Designing a nanobody against a Zea Orphans transcription factor

An exposed phenylalanine on a helix marks this site on the Orphans transcription factor from Zea. Isoleucines lie to one side of it and glutamates to the other.

The target sequence, which may be a single domain, is: MATQSPHVLVVDHSRVDCLVASIVLNSFNIRVTVAGGAMEALEFLDANNSHVDLILTDYCMPDMTGYDLLREVKESPRLKHIPVVITCTDVIPERIIECFEGGAEEYMIKPLKVSDVPRILSYM

The starting nanobody is: QVQLQESGGGLVQPGGSLRLSCAASGFTFSDYRMSWVRQAPEKGLEWVSTIIAKFDITYYKDSVKGRFTVSRDNAKNTLYLQMNSLKPEDAAQYYCARGVKLGVDGGEITSDLRGQGTQVTVSS

Modelled complex:
């Protein structure tokens, strides 16, 4: 057994949305690490042996989008096993299709809700 | 018991039509994106179409666009594929699948649930 509690890397440039996601996930005994953007997330993933069970990333981030992050994760032999869930405020068909074609498990509408968490857990 | 059961395959002439059905049981069908995939004898598994119930989005492999229509009836827990203007290249075993992900590095398709399939044969 690697760990007793799941660990989620939350990636979002919005401090409010990170806080909301953390509170919601923590209520299900999920440990949360927050990255304020895709580069910070990649640095975290590269710099340590921390066990990450799932990446929850906002789509609309400056510099690198959540899709760009998804692609980096899925193109890495070391990281591609980690499930990725995309969050966004908008329903845009081309964006949703792109995410699923890129290997995302799910596309969820912000804000993250308690009712979303069972589905997130199902991907781990 | 979680199950997918395909039906509706058969022998048709080029230019003909078939409608495939897939009965789902043992899970909340309306919550899942569903796909059709196919396998011809000397070929690997090939993705055909996906329907994302949550967002009411459908999308297709380029070679079947305009000829095939994926749909679902959540009240009947049934997925459909209407296939028109069938070509010999469409002949394959057709599978209904849940949780299909397309491979990034070489196109390996994975799914978390797949039925036993129904055969479509196209011949003059």
């Amino acid at each position: 057994m690697a760990t007793q509690s799941p660990h989620v890397l939350v990636v979002d440039h919005s401090r409010v949305d990170c806080l909301v996601a953390s509170i919601v996930l923590n209520s299900f005994n999920i440990r949360v690490t927050v990255a304020g953007g895709a580069m910070e997330a990649l640095e975290f993933l590269d710099a340590n042996n921390s066990h990450v069970d799932l990446i929850l990333t906002d789509y609309c981030m400056p510099d690198m989008t959540g899709y760009d992050l998804l692609r980096e994760v899925k193109e890495s032999p070391r990281l591609k096993h980690i499930p990725v869930v995309i969050t966004c405020t908008d329903v845009i068909p081309e964006r949703i299709i792109e995410c699923f074609e890129g290997g995302a498990e799910e596309y969820m509408i912000k804000p993250l809700k308690v009712s979303d968490v069972p589905r997130i857990l199902s991907y781990m | 018991q979680v199950q997918l059961q395909e039906s509706g395959g058969g022998l048709v002439q080029p230019g003909g039509s078939l409608r495939l059905s897939c009965a789902a049981s043992g899970f909340t069908f309306s919550d899942y994106r569903m796909s059709w995939v196919r396998q011809a004898p000397e070929k690997g598994l090939e993705w055909v179409s996906t329907i994302i119930a949550k967002f009411d989005i459908t999308y297709y492999k380029d070679s079947v666009k305009g000829r095939f229509t994926v749909s679902r009836d959540n009240a009947k827990n049934t997925l459909y594929l209407q296939m028109n203007s069938l070509k010999p290249e469409d002949a394959a075993q057709y599978y209904c699948a849940r949780g299909v992900k397309l491979g990034v590095d070489g196109g390996e398709i994975t799914s978390d649930l797949r039925g036993q399939g129904t055969q479509v044969t196209v011949s003059s």

All structures and outcomes here are computed predictions, judged at the binding interface rather than measured. Numbering runs sequentially along each chain, without an antibody scheme. Every replacement is made in the binder, on the best design so far, called the incumbent.

1. What does p.Gly99Arg do at a CDR3 position with no lasting target contact? Predicted affinity is essentially unchanged, and the starting design stays. Arg99 forms a salt bridge with target Glu105 and rests against Tyr123, while binder Val104 reaches target Glu75. The cost of confining a long, charged side chain may cancel these gains.

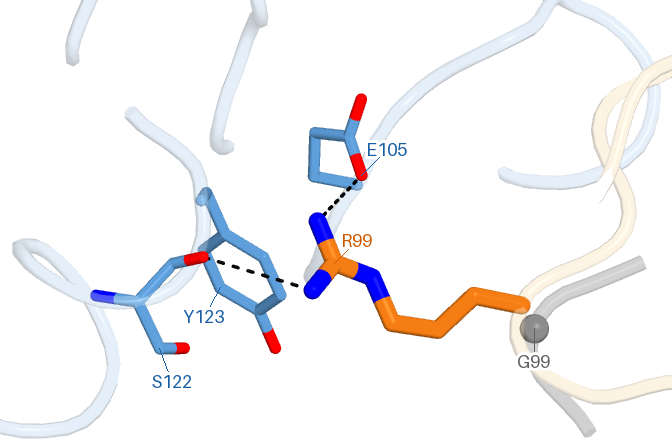
The p.Gly99Arg site, with the old side chain gray, the new one orange, and target Glu105, Ser122 and Tyr123 blue. These views use one predicted model apiece and draw its polar contacts as dashes; the text follows the consensus of the predictions, so the two can differ.

2. CDR2 Lys54 pairs with target Glu106 and hydrogen-bonds to the Tyr107 backbone, while CDR3 Ser111 has no stable partner. How does p.Lys54Glu/p.Ser111Phe fare? Predicted affinity decreases sharply, and the variant is dropped. No reliable binding mode emerges. Repulsion between Glu54 and target Glu106 is plausible, but this pair cannot separate the replacements.

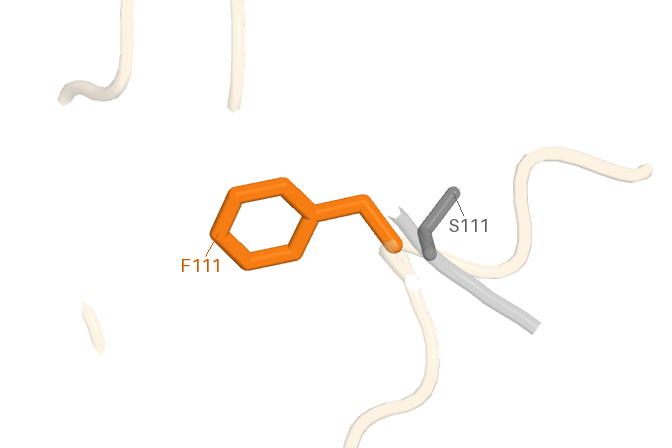
The p.Ser111Phe site, with the variant laid onto the earlier pose and no target residue close enough to draw.

3. In CDR3, Leu102 grazes target Glu101 and Gly107 holds nothing steadily. What follows from p.Leu102Pro/p.Gly107Asp? Predicted affinity increases, and this variant becomes the incumbent. Pro102 sits against target Glu101 and Gly103, and Asp107 forms a salt bridge with Lys80 in a target loop. A stiffer CDR3, the new charge pair or both may be responsible.

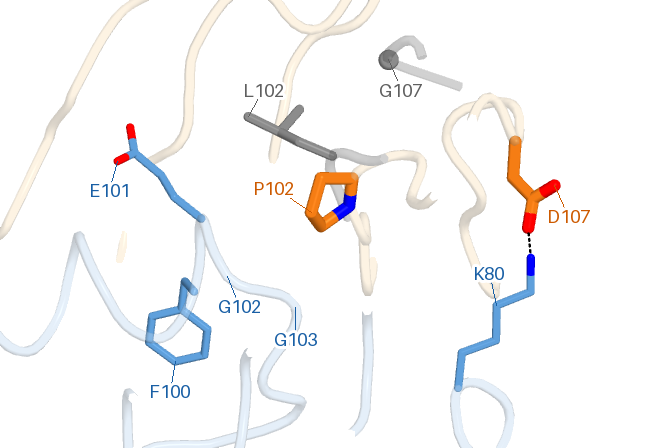
The replacements p.Leu102Pro/p.Gly107Asp beside target Lys80, Phe100, Glu101, Gly102 and Gly103.

4. Binder Lys54 now only brushes target Glu106, Tyr107 and Met108, and CDR3 Val104 leans on target Lys74. What about p.Lys54Glu/p.Val104Arg? There is a large decrease in predicted affinity, so the incumbent stands. The binder cannot be placed with confidence. Either replacement could bring like charges together: Glu54 near target Glu106, or Arg104 near target Lys74.

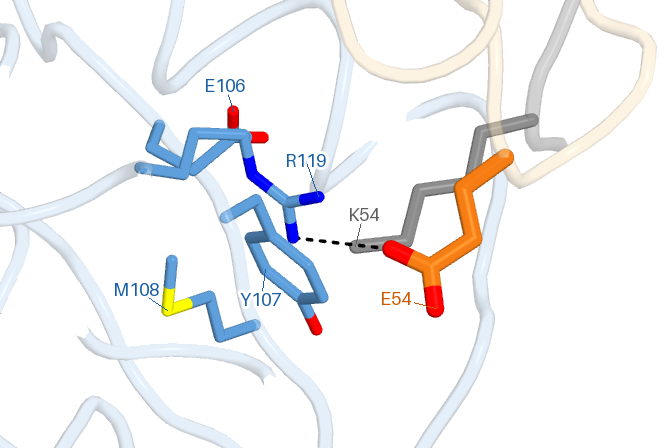
The p.Lys54Glu site with target Glu106, Tyr107, Met108 and Arg119.

5. With binder Pro102 against target Glu101 and Gly103, and binder Asp107 paired with target Lys80, what does p.Pro102Arg/p.Asp107Met do? Predicted affinity holds about level, and neither replacement is kept. Binder Arg102 gains a salt bridge, and Tyr59 a hydrogen bond, to target Glu101. The Lys80 bridge disappears, as does binder Arg33's hydrogen bond to the target Glu105 backbone. Gains and losses seem to balance.

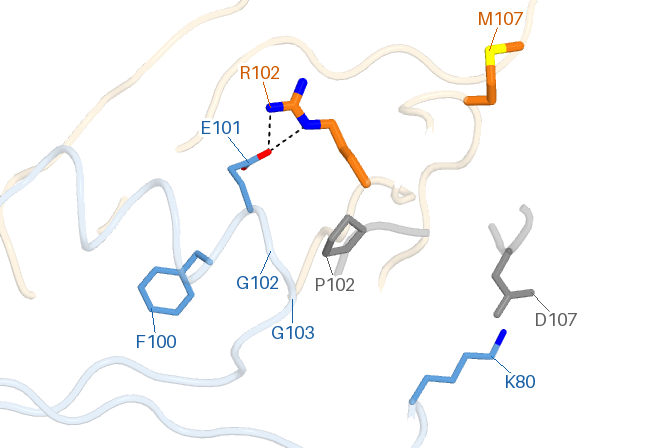
The replacements p.Pro102Arg/p.Asp107Met near target Lys80, Phe100, Glu101, Gly102 and Gly103.

6. CDR2 Ile57 lies on Pro93, Ile96 and Ile97 of a target helix, and binder Pro102 still meets target Glu101 and Gly103. What comes of p.Ile57Val/p.Pro102Gly? Predicted affinity decreases greatly, and the variant is set aside. Its placement is uncertain. Valine may cover the hydrophobic helix face less fully, and glycine may loosen CDR3.

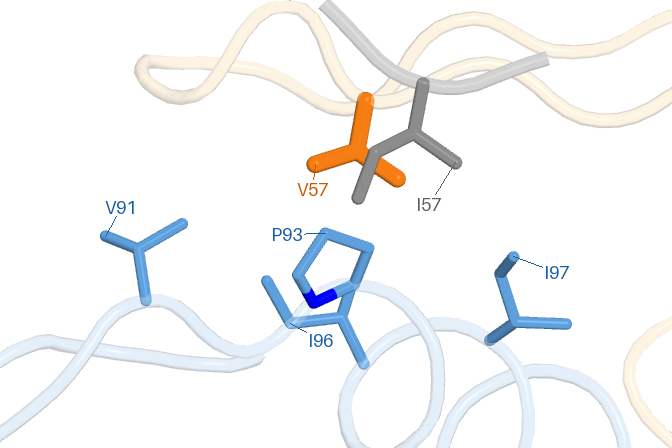
The p.Ile57Val site with target Val91, Pro93, Ile96 and Ile97.

7. What happens with p.Ser111Phe alone, at a CDR3 position lacking a regular target partner? Predicted affinity increases, and the replacement is carried forward. Phe111 has no steady partner either, so contacts do not explain the gain; an effect on loop shape is possible. The result points to Glu54 as the likelier problem in variant 2, although the background differs.

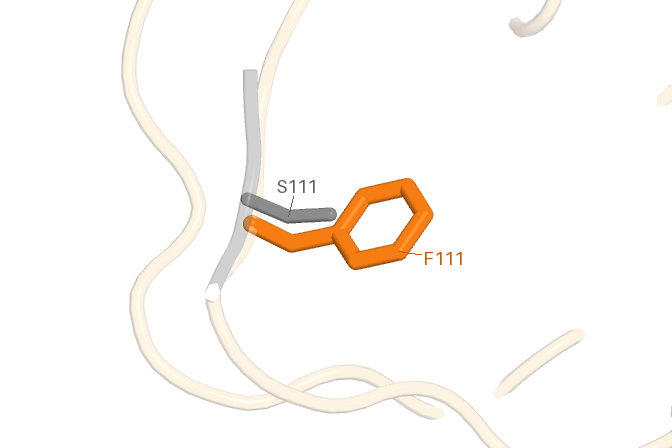
The p.Ser111Phe site, with no target residue near enough to be shown.

8. Neither Gly99 nor Val104 in CDR3 keeps a target contact in this incumbent. How does p.Gly99Arg/p.Val104Arg compare? Predicted affinity decreases steeply, and the incumbent remains. Arg99 meets target Tyr123, Arg104 finds no partner, and CDR1 Asp31 and Tyr32 both lose target Arg119. The arginines together may disturb how the loops sit.

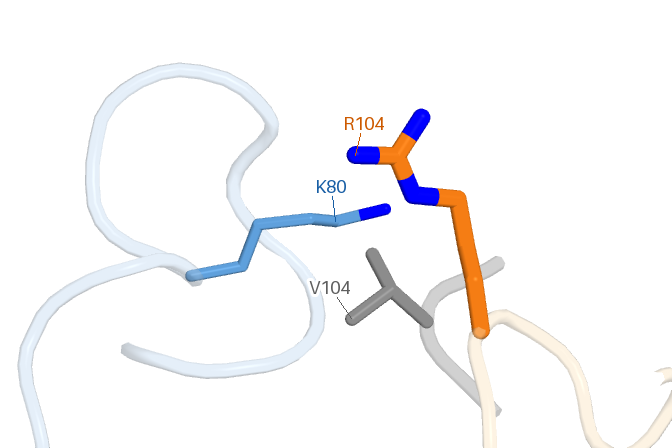
The p.Val104Arg site with target Lys80.

9. CDR2 Tyr59 rests on target Ile97 and Glu101, while CDR3 Lys101 lies along target Glu105 in a salt bridge. What is the effect of p.Tyr59Arg/p.Lys101Gly? Predicted affinity decreases, and the pair is discarded. Arg59 bridges to target Glu94 and retains Ile97, but Gly101 hardly reaches target Glu105. The binder shifts, gaining contacts with target Phe100 and Arg119, while its Arg33 loses the target Glu105 backbone and its Pro102 loses target Glu101. The new contacts apparently fail to repay those lost.

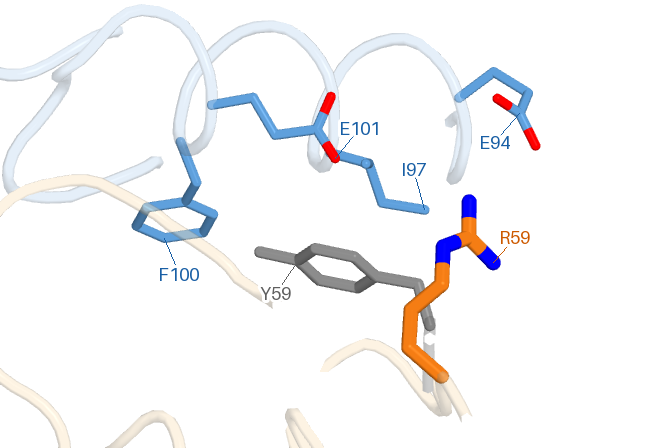
The p.Tyr59Arg site with target Glu94, Ile97, Phe100 and Glu101.

10. What does p.Phe29Ser/p.Val104Arg do, given that neither CDR1 Phe29 nor CDR3 Val104 consistently touches the target? Predicted affinity increases, and both replacements join the incumbent. Ser29 has no lasting contact, while Arg104 settles against target Gly102 at a helix's C-terminal end, where positive charge is often favorable. Arg104 also appeared in variants 4 and 8, so any benefit probably depends on context, and Ser29 may contribute indirectly.

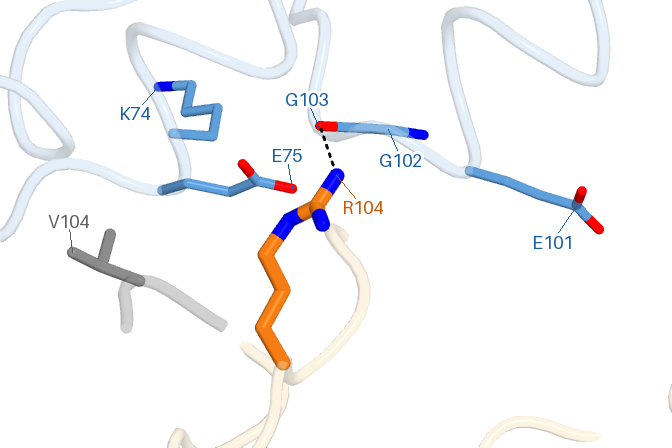
The p.Val104Arg site, with the old binder laid onto the new pose, near target Lys74, Glu75, Glu101, Gly102 and Gly103.

11. CDR1 Arg33 and CDR2 Ile52 both press on target Phe100. How does p.Arg33Leu/p.Ile52Leu turn out? A large decrease in predicted affinity leaves the incumbent in place. No dependable complex is predicted. Although leucine is hydrophobic, it may lack the reach or shape needed around this ring.

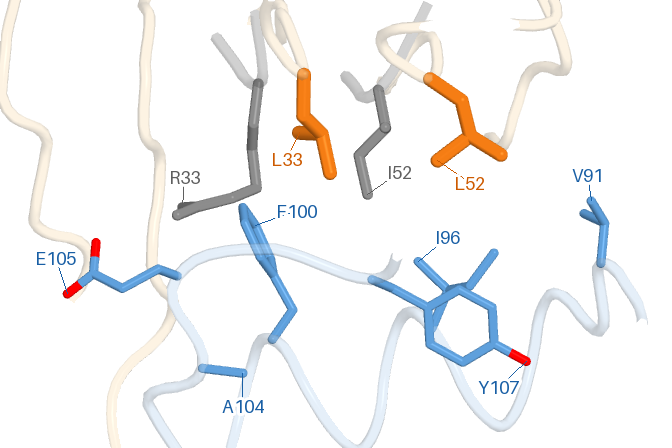
The replacements p.Arg33Leu/p.Ile52Leu with target Val91, Ile96, Phe100, Ala104, Glu105 and Tyr107.

12. CDR2 Phe55 nestles among target Val91, Ile96, Tyr107 and Ile109, between helix and strand. What does p.Phe55Val do? Predicted affinity decreases sharply, so phenylalanine stays. Val55 loses hold of the patch, and the binder shifts. Its Ile52 leaves target Phe100 and its Tyr32 leaves target Arg119, while new contacts include a bridge from binder Arg33 to target Glu106. This single replacement suggests that the large ring anchors the pose and valine is too short to do so.

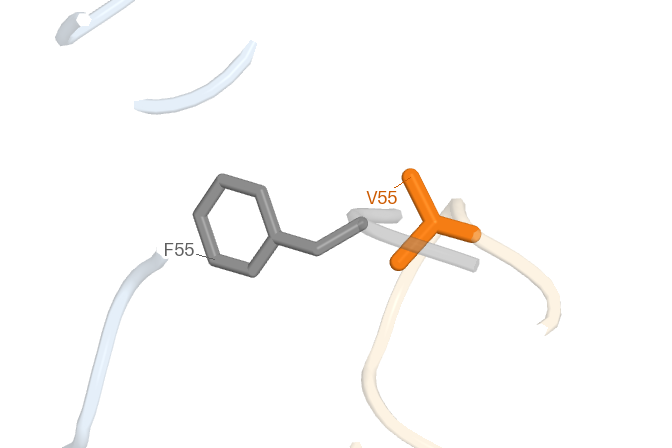
The p.Phe55Val site, with the old binder laid onto the new pose and no target residue within drawing range.

13. What if binder Phe55, on that same patch, and Asp107, paired with target Lys80, undergo p.Phe55Lys/p.Asp107Asn? Predicted affinity decreases greatly, and neither is retained. The prediction settles on no clear pose. Burying a charge among hydrophobic residues is the likelier cause, since variant 5 gave up the Lys80 bridge, albeit with compensation, at little net cost.

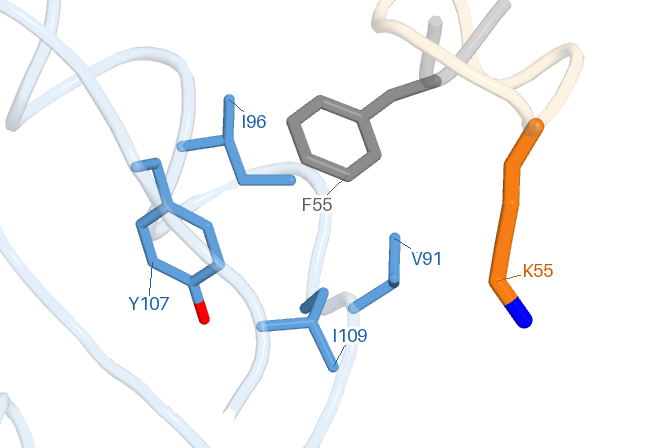
The p.Phe55Lys site with target Val91, Ile96, Tyr107 and Ile109.

14. Binder Arg33 lies against target Phe100, and binder Lys54 skims target Glu106 and Tyr107. Where does p.Arg33Val/p.Lys54His lead? Predicted affinity decreases by a wide margin, and the incumbent holds. No trustworthy arrangement appears. Valine may fall short of the ring, while mostly neutral histidine would offer less attraction to the acidic strand.

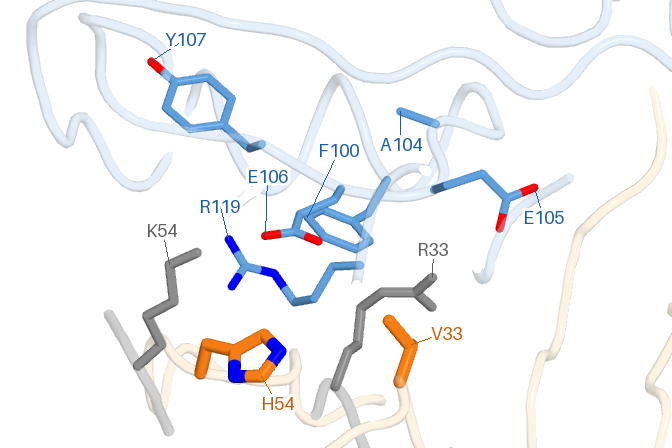
The replacements p.Arg33Val/p.Lys54His with target Phe100, Ala104, Glu105, Glu106, Tyr107 and Arg119.

15. How does p.Arg33Val/p.Arg104Met fare, replacing the arginines that meet target Phe100 and Gly102, respectively? Predicted affinity decreases steeply, and the variant is dropped. The binding geometry is unresolved. Loss of Arg33 is shared with variants 11 and 14, which makes it the leading suspect without isolating it.

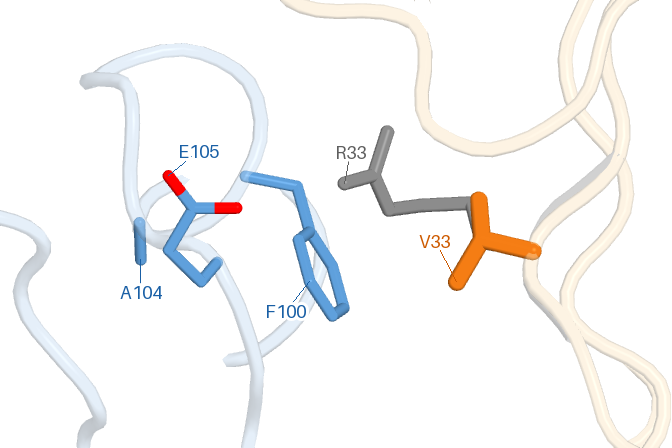
The p.Arg33Val site, with the variant laid onto the earlier pose, beside target Phe100, Ala104 and Glu105.

16. In CDR1, Tyr32 rests against target Arg119 and Arg33 against target Phe100. What results from p.Tyr32Asp/p.Arg33Trp? The decrease in predicted affinity is large, so nothing is carried forward. The binder adopts a different pose, with Trp33 on target Pro93, Glu94 and Ile97, and Asp32 without a stable partner. Tryptophan may not fit the original space, and losing the tyrosine may add to the cost.

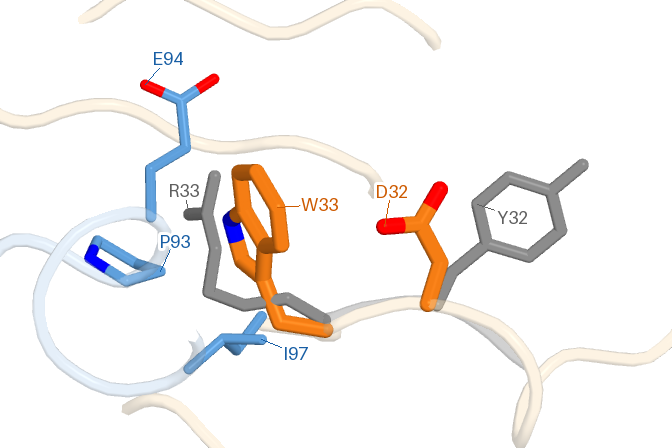
The replacements p.Tyr32Asp/p.Arg33Trp, with the old binder laid onto the new pose, near target Pro93, Glu94 and Ile97.

17. The backbone of CDR1 Asp31 hydrogen-bonds to target Arg119, and binder Arg33 contacts target Phe100. What does p.Asp31Trp/p.Arg33Ile do? Predicted affinity decreases sharply, and the incumbent stays. Both contacts survive, but binder Tyr32, Lys101 and Asp107 lose, respectively, packing with target Arg119, packing with Glu105 and the Lys80 bridge. Touching Phe100 seems insufficient when the surrounding interface loosens.

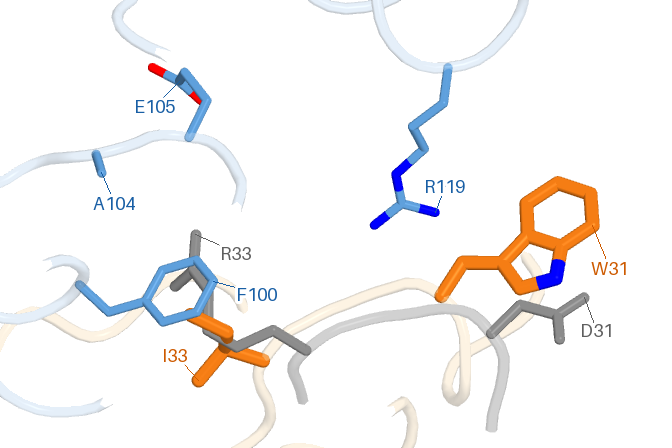
The replacements p.Asp31Trp/p.Arg33Ile with target Phe100, Ala104, Glu105 and Arg119.

The best design is variant 10, which carries p.Phe29Ser/p.Leu102Pro/p.Val104Arg/p.Gly107Asp/p.Ser111Phe. Its predicted affinity increases greatly over the start, and its interface is modelled with confidence.

Its sequence is: QVQLQESGGGLVQPGGSLRLSCAASGFTSSDYRMSWVRQAPEKGLEWVSTIIAKFDITYYKDSVKGRFTVSRDNAKNTLYLQMNSLKPEDAAQYYCARGVKPGRDGDEITFDLRGQGTQVTVSS

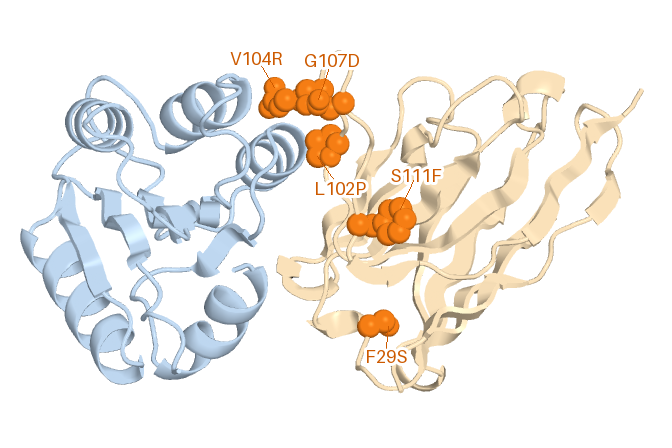
The whole final complex, with the target pale blue, the binder pale orange and side chains that differ from the start as orange spheres.

The predictions favor a hydrophobic CDR2 core. Binder Phe55, the most directly supported anchor, puts a large ring among target Val91, Ile96, Tyr107 and Ile109, while binder Ile57 and Tyr59 cover the adjoining helix. Binder Ile52 and the long Arg33 side chain meet target Phe100. Every variant replacing Arg33 has much lower predicted affinity, though each carries a second replacement.

Around this core, the predictions favor complementary charges, with binder Lys101 at target Glu105 and binder Asp107 at target Lys80. The binder's Asp31 backbone and Tyr32 ring hold target Arg119, and its Pro102 and Arg104 sit against the helix end. Binder Phe111 is favored without a steady contact. The predictions argue against a small or charged residue at binder position 55, an acid at 54, and new contacts gained at the expense of the established pose.